Q: What are the target and the starting design, and how do they sit together?

A: The target is an N-acetyltransferase domain-containing protein from Cystobacterineae, possibly a single domain of it: MRAGLPPMTAAQSLHPPSEPERLGRPGGEPAPWLPMDILCETPDSEVVGQVSVSPSGPGAILIQNLRVQEPHRGQGLGVWLVAEALRLGGRQGRGRAWLEADDNGSGRLLRWYRALGFRDIGQGAHGQPAMETSLARALPAVQRQLRARVTGLPPYTLRAVPAPGFTARSRAASIERAEGRR

The starting design is a 93-residue minibinder: GEIELPPNDLQSLEDIIFVLRVFFREEPEVFRELVEVAVKNGELDEEALFKGLEENEKMRKYAEKYTDDDPEEMEKFKEALKEYFKEVIEAAQ

Predicted complex (target, then binder):
């Protein structure tokens, strides 16, 4: 007789999922496979801000080209663009993000990203500071900043599109590879 | 392929669940402690889960930071936490 010590409880068998994509994709939208731009537009369809998002290695996105036109700065649009970049990465099952900050040595952009939960990880190509975060670290920080600014925002919209020139860039990379450049 | 993103949609239930997946992967001891108090015989005890949320320092501080102590956002966070653990339990069965 095996006088039944019970098997381990389900609690003792449970683990955090190790592969986010195995839990499905929220919202039912397909994960983008191509680099994407997120565009911030006015009601008149004027693009006043942007950020580029691409897959980078296992489990990460690369954030590039974050920009808000000067007349529209100071309203949290940059934070909103970063937040949507992170969310887009999450929809693709990517829980980490990194970037190279074009800081010009002032420290201002680095402090801005640190306030959003990024931390320094060294230097990237050409000596620019490289920074990283995870969605768990960054989203509380970006949401707090957005809540402080959301009241009174003009009716901007964000729209994600395939990165402009993706096909042209792929062709240019092929030409550079034939010439022995990357 | 255009994707229209509504303003301030960071806190949809699905987004919070994904954030929790990332958080618990980075904090597996918090995950284990919540499972120990809230999951019995493959079933989720929601009251115990929410008590665990309040009593586990890391989990509580994370929830407070994520929601900025907004009660409406905390209720969304709690719903996502509940749904996260339901998903984990179902995946294990």
């Amino acid at each position: 007789m095996r006088a039944g010590l019970p098997p381990m409880t389900a609690a003792q068998s449970l683990h955090p999922p190790s592969e986010p994509e195995r839990l499905g994709r929220p919202g039912g939208e397909p994960a983008p496979w191509l680099p994407m731009d997120i565009l911030c537009e006015t009601p008149d369809s004027e693009v006043v801000g942007q950020v580029s998002v691409s897959p980078s290695g296992p489990g990460a996105i690369l954030i590039q080209n974050l920009r808000v036109q000067e007349p529209h700065r100071g309203q949290g649009l940059g934070v909103w663009l970063v937040a949507e970049a992170l969310r887009l990465g999450g929809r693709q099952g990517r829980g980490r993000a990194w970037l190279e900050a074009d800081d010009n040595g002032s420290g201002r952009l680095l402090r801005w990203y640190r306030a959003l939960g990024f931390r320094d990880i060294g230097q990237g190509a050409h000596g620019q500071p490289a920074m990283e975060t995870s969605l768990a670290r960054a989203l509380p920080a970006v949401q707090r900043q957005l809540r402080a600014r959301v009241t009174g925002l003009p009716p901007y919209t964000l729209r994600a599109v395939p990165a402009p020139g993706f096909t042209a860039r792929s062709r240019a990379a092929s030409i550079e590879r034939a010439e022995g450049r990357r | 392929g255009e994707i229209e993103l509504p303003p301030n949609d960071l806190q949809s239930l699905e987004d919070i669940i994904f954030v929790l997946r990332v958080f618990f992967r980075e904090e597996p001891e918090v995950f284990r402690e919540l499972v120990e108090v809230a999951v019995k015989n493959g079933e989720l005890d929601e009251e115990a889960l929410f008590k665990g949320l309040e009593e586990n320092e890391k989990m509580r501080k994370y929830a407070e930071k994520y929601t900025d102590d907004d009660p409406e956002e905390m209720e969304k966070f709690k719903e996502a936490l509940k749904e996260y653990f339901k998903e984990v339990i179902e995946a294990a069965q």

All structures here are models, and every effect on binding comes from calculation, not experiment.

The binder's N-terminal loop runs along the target's strand at L158 to A160, pairing backbone to backbone. In the binder's first helix, F18, V19, V22 and F23 cover a patch including target G90, L135, A136 and L139. Binder Y62, K65 and Y66, in the fourth helix, gather around target P140, while binder F31, V35, V39 and V88 surround target L14.

Q: Does the double mutation Y62→A/K65→L tend to improve or spoil binding?

A: It is predicted to spoil it badly. In the parent, meaning the best design so far, Y62 hydrogen-bonds to the backbone of target A136, and both mutated residues rest on target P140. Alanine lacks the ring and hydroxyl, and leucine removes a charge. The variant has no reliable placement, and neither mutation can be blamed alone.

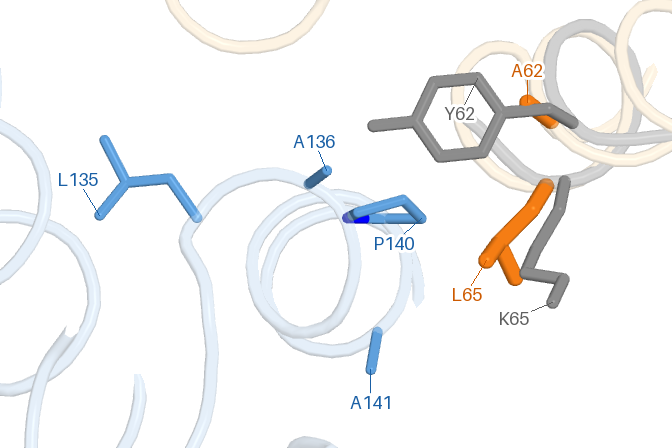
Y62→A/K65→L laid onto the parent's pose near target A136 and P140, with old side chains gray, new ones orange and target residues blue. Each close-up shows one of several predicted models, with close polar atoms joined by dashes; only those that persist from model to model count as bonds in the text.

Q: Is F23→Y/F31→W better, worse or the same as the parent?

A: Far worse, by prediction. Binder F23 lies against target A136, and F31 against target L14, H15 and P16. An added hydroxyl or a larger ring may fit poorly there, but the variant's position is too uncertain to tell.

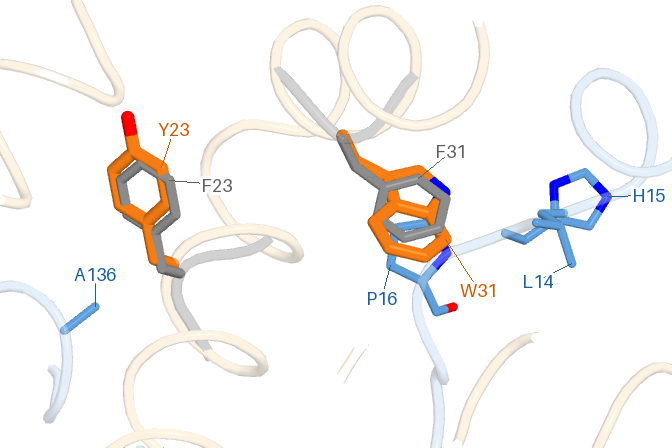
F23→Y/F31→W laid onto the parent's pose, with target L14, H15, P16 and A136.

Q: Could E26→D/V88→I cost the binder some grip?

A: Yes, the predicted grip loosens greatly. Binder E26 hydrogen-bonds to target S134, and V88 touches target L14. The shorter aspartate might not reach, or isoleucine might crowd its neighbours. No dependable pose emerges to settle it.

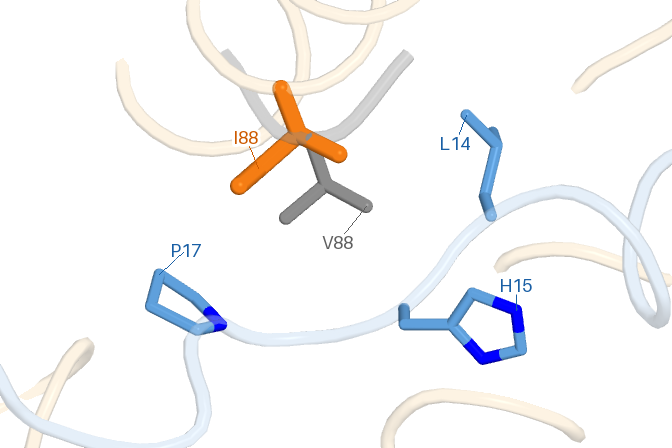
V88→I beside target L14, H15 and P17.

Q: Does K65→N improve affinity?

A: No, computed affinity drops steeply, and the binder has no well-defined placement. Its lysine lies against target P140, and the shorter, polar asparagine may cover that ring less well.

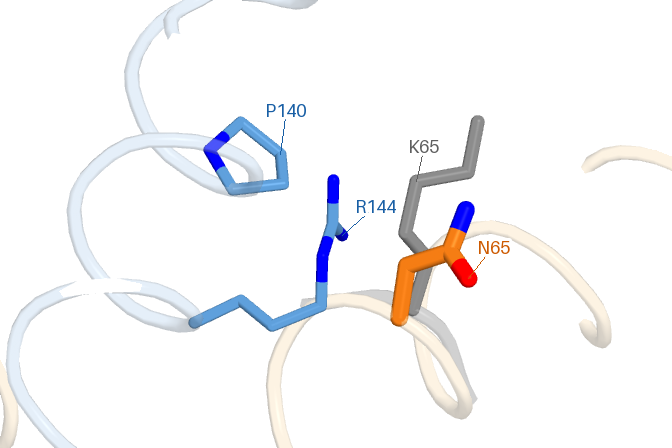
K65→N near target P140 and R144.

Q: What is the verdict on R25→V/E36→Q?

A: Neutral; predicted binding is about flat. Binder R25 rests on target P20, whereas valine only brushes target P16, P17, S18 and L23. Binder E36 grazes target A11, and glutamine makes no lasting contact. Neither original contact seems essential, and the parent stays.

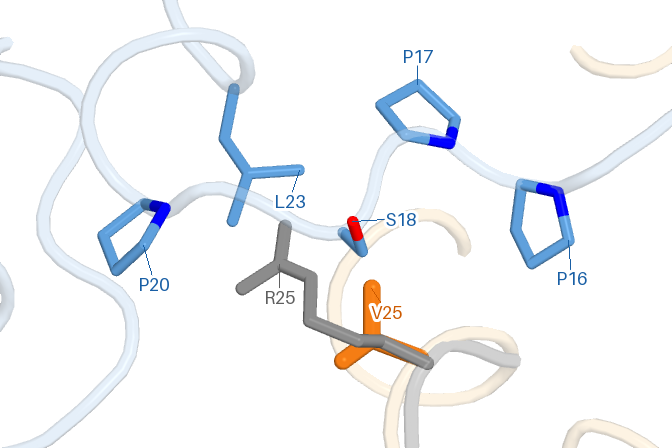
R25→V among target P16, P17, S18, P20 and L23.

Q: Does K65→E tend to help or harm binding?

A: It is predicted to help greatly, and becomes the new parent. Glutamate keeps the contact with target P140, and its backbone now hydrogen-bonds to target R144. Binder F18 also moves from target P20 and G93 onto R87. No salt bridge appears at binder position 65, but a negative charge plausibly suits the neighbourhood of target R144 and R147. Asparagine offers neither that charge nor the length.

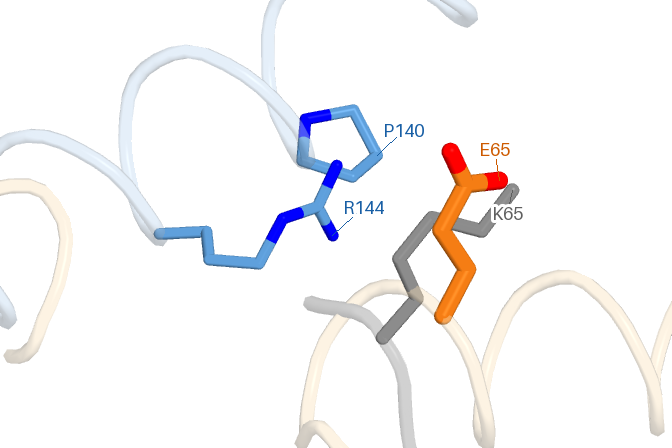
K65→E with target P140 and R144.

Q: How does D9→P/A92→K compare with this parent?

A: About the same in the prediction, so it is not kept. Binder D9 skims target Q143 and L146, while proline sits against target W80 and L146. Lysine gives up A92's faint touch on target L14. Losses elsewhere, including binder R21's salt bridge with target E21, may offset the new packing.

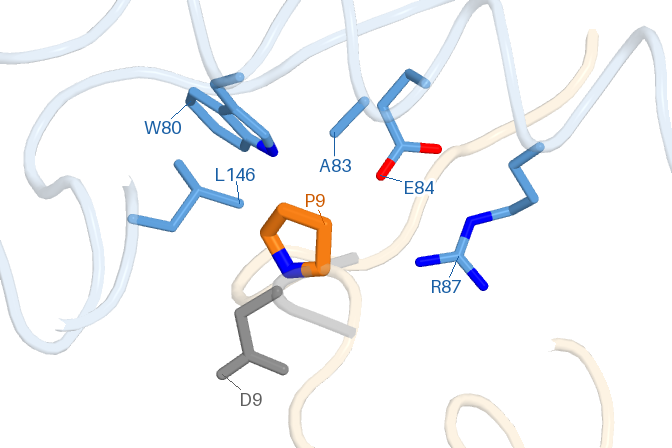
D9→P near target W80, R87 and L146.

Q: Could R25→H weaken the grip?

A: Yes, the modelled grip loosens. In this parent, R25 touches target G93. Histidine instead hydrogen-bonds to the backbone of target P17 and S18. The pose shifts, and binder F18 leaves target R87 and L139. Since valine was tolerated earlier, that shift may matter more than losing arginine.

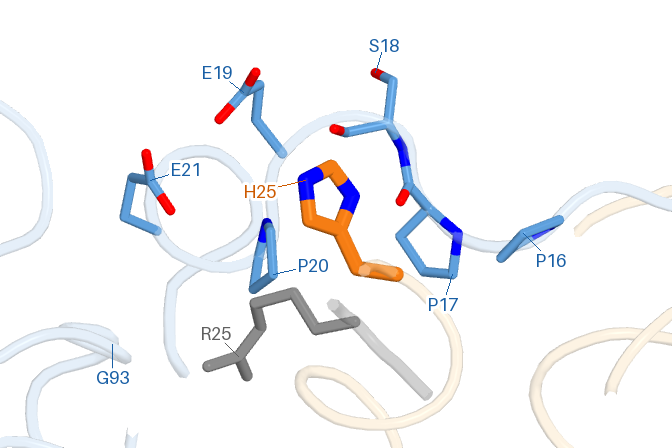
R25→H with target P17, S18 and G93.

Q: Does R21→W raise affinity?

A: No, predicted affinity falls sharply. Binder R21 forms a salt bridge with target E21. Tryptophan replaces this with packing on target P17, S18 and G90 and a hydrogen bond to P17's backbone. The bridge also vanished in the D9→P/A92→K round without net harm, so the bulky ring may be the problem.

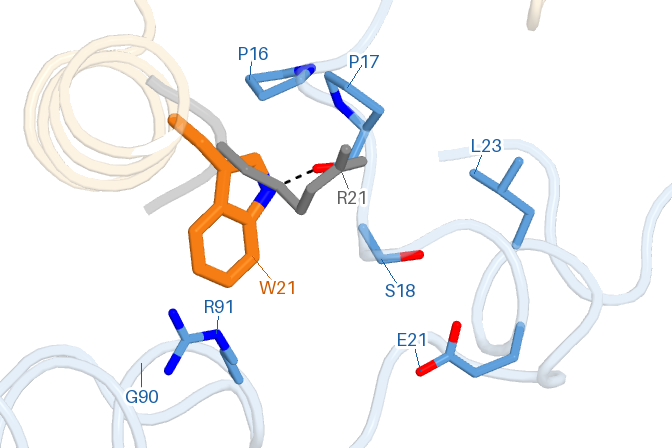
R21→W near target P17, S18, E21 and G90.

Q: What verdict does V35→F get?

A: Strongly unfavourable; predicted binding goes down. Binder V35 nestles against target A11 and L14, but phenylalanine only grazes L14. The larger side chain makes less contact, which suggests this spot needs a compact one.

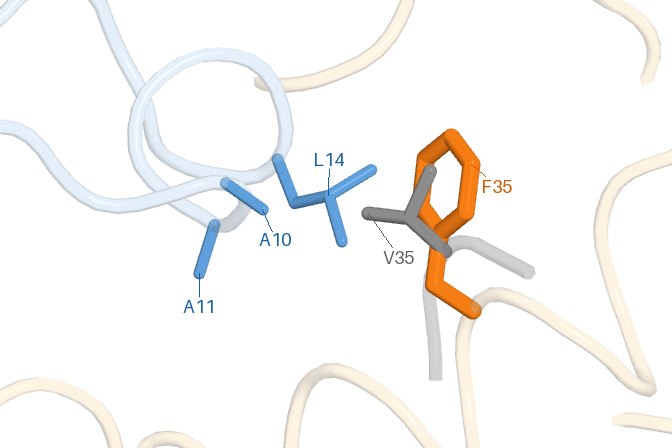
V35→F beside target A10, A11 and L14.

Q: Does Y84→E tend to improve or spoil binding?

A: It is expected to spoil it severely. Binder Y84 lightly touches target P16 and P17, and glutamate holds no contact. So small a loss hardly explains the result. Perhaps the ring also supports the binder's own fold.

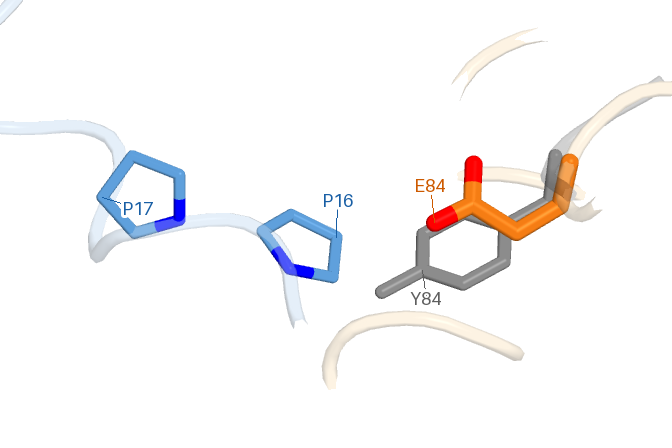
Y84→E near target P16 and P17.

Q: Is D9→Y/D15→Y better, worse or the same?

A: Better, as predicted, and both mutations enter the parent. Where binder D9 made only glancing contact, Y9 lies against target E84 and R87 and hydrogen-bonds to E84. Binder Y15 trades aspartate's salt bridge with target R87 for packing against it, and binder L10 gains target W80. Aromatic rings can lie well along arginine, which may explain the gain, though neither mutation is isolated.

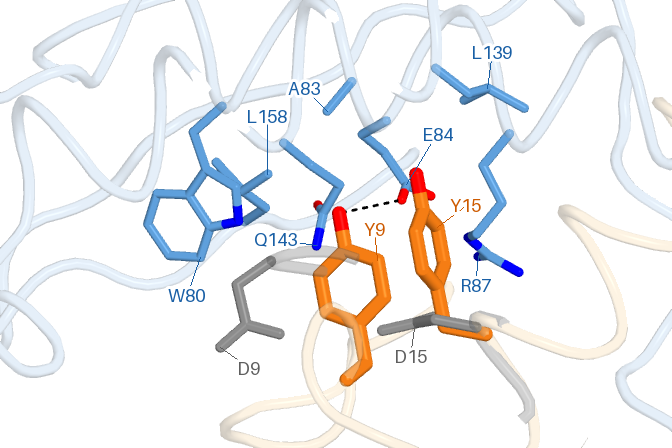
D9→Y/D15→Y with the old binder laid onto the new pose, near target W80, E84 and R87.

Q: Could R21→F/Y66→I cost some grip?

A: Yes, the computed grip is much weaker. Binder R21 now only brushes target R22, whereas phenylalanine spreads over target P17 to P20. Isoleucine keeps Y66's contact with target P140 and its backbone bond to target R147, but loses target L139 and Q143. Either mutation could be responsible.

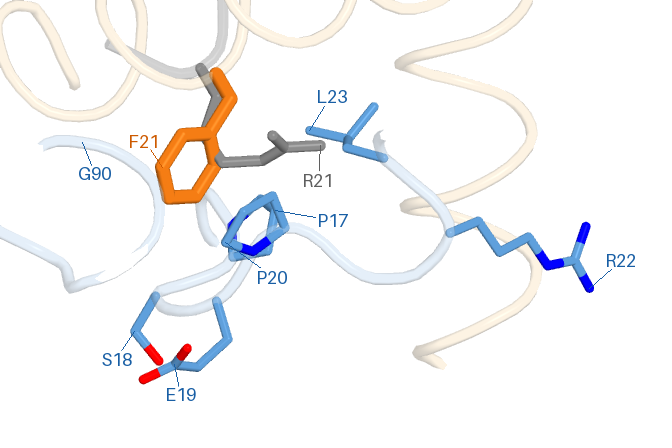
R21→F along target P17, S18, E19 and P20.

Q: Does A92→G improve affinity?

A: No, predicted affinity is steady, and the parent is unchanged. Alanine and glycine both just skim target L14, so the methyl group near the binder's C-terminus seems dispensable.

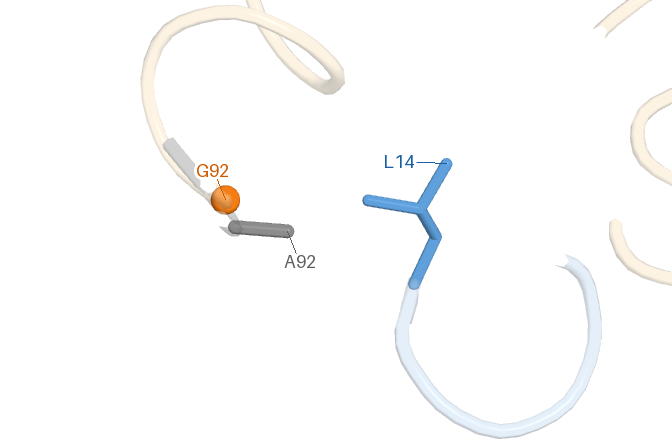
A92→G near target L14.

Q: What is the verdict on Y66→T?

A: Very unfavourable; modelled binding goes down. Threonine retains target P140 and the backbone bond to target R147, but loses the packing on target L139 and Q143 and the hydrogen bond to Q143. Binder Y15 leaves target R87 for those two residues without making up the loss. As the isoleucine variant hinted, tyrosine's reach appears important.

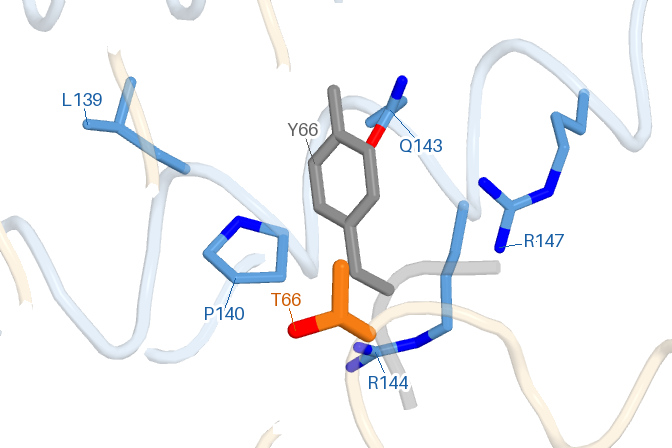
Y66→T with target L139, P140, Q143 and R147.

Q: Does N8→F tend to help or harm binding?

A: It seems to do neither in the prediction, and is not kept. Binder N8 touches target L153, while phenylalanine finds no stable partner. Binder I3 also loses its backbone bond with target A160, suggesting some leeway at this end of the loop.

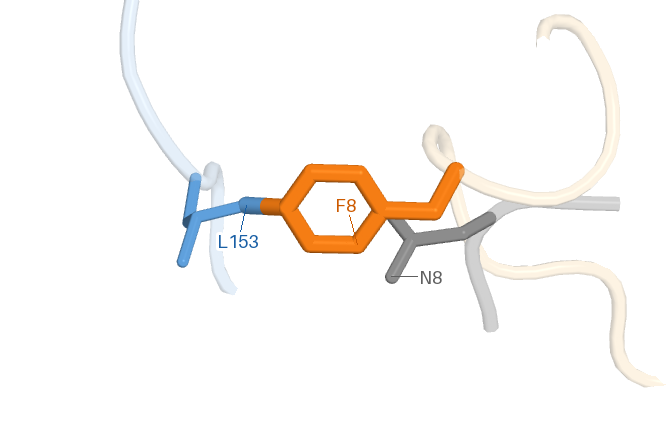
N8→F near target L153.

Q: How does R25→P/E87→D compare with the parent?

A: It is predicted to be far worse, with no trustworthy pose. Binder R25 touches target G93, while binder E87 has no regular partner on the target. Proline could disrupt the first helix, and aspartate favours helices less than glutamate, but their effects cannot be separated.

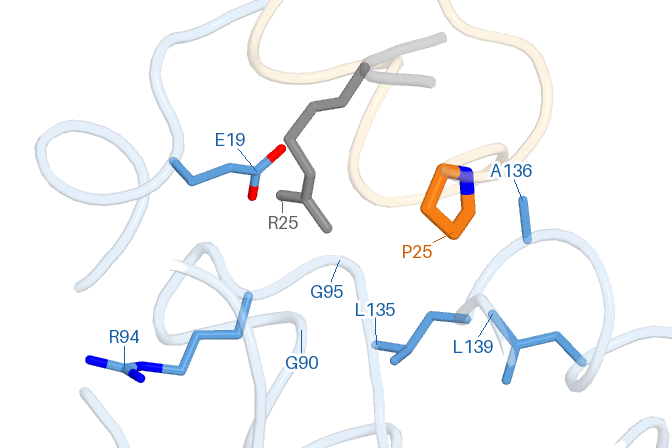
R25→P laid onto the parent's pose, near target G90, R94 and L135.

Q: Could Y9→I/Y66→R loosen the grip?

A: Yes, the expected grip loosens drastically, and the binder's placement becomes uncertain. The pair removes the tyrosines that hydrogen-bond to target E84 and Q143. Arginine would also bring positive charge near target R147, though that clash is only an inference.

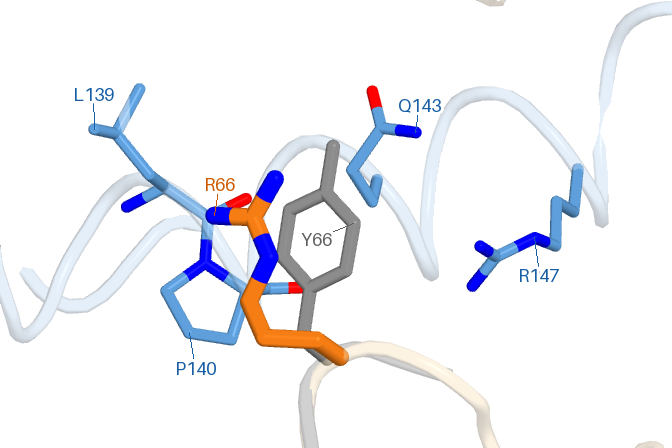
Y66→R laid onto the parent's pose, with target L139, P140, Q143 and R147.

Q: Which design comes out best overall?

A: The one carrying D9→Y/D15→Y/K65→E. Its predicted binding is far better than the start's, and its interface is modelled with confidence.

Its sequence is: GEIELPPNYLQSLEYIIFVLRVFFREEPEVFRELVEVAVKNGELDEEALFKGLEENEKMRKYAEEYTDDDPEEMEKFKEALKEYFKEVIEAAQ

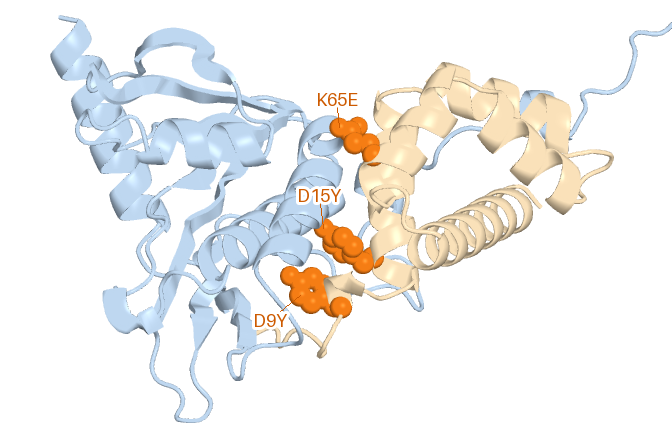
The whole final complex, target pale blue and binder pale orange, with side chains that differ from the start as orange spheres.

Q: What does this target want from a binder?

A: The predictions favour tyrosine at binder position 66, spanning target L139, P140 and Q143, with glutamate at 65, where the charge reversal brings the largest gain. They also favour tyrosines at binder 9 and 15, taken as a pair, around target E84 and R87.

Binder F18, V19 and V22 cover the nonpolar patch around target L139, and Y62 bonds to target A136. Binder F31, V35, V39 and V88 enclose target L14, while the N-terminal loop follows the target's strand. Most of these are supported by their contacts rather than by single mutations, but position 35 appears to need a compact hydrophobic side chain, and binder Y84 is worth keeping beside target P17.

The predictions argue against aromatic rings at binder 21 or 35, histidine at 25, asparagine at 65, shorter side chains at 66 and glutamate at 84. Binder positions 8 and 92 look forgiving. Added contacts alone are a poor guide: the changes favoured here are those that also preserve the packing around target L14 and along its helices at R87 and L139 to Q143.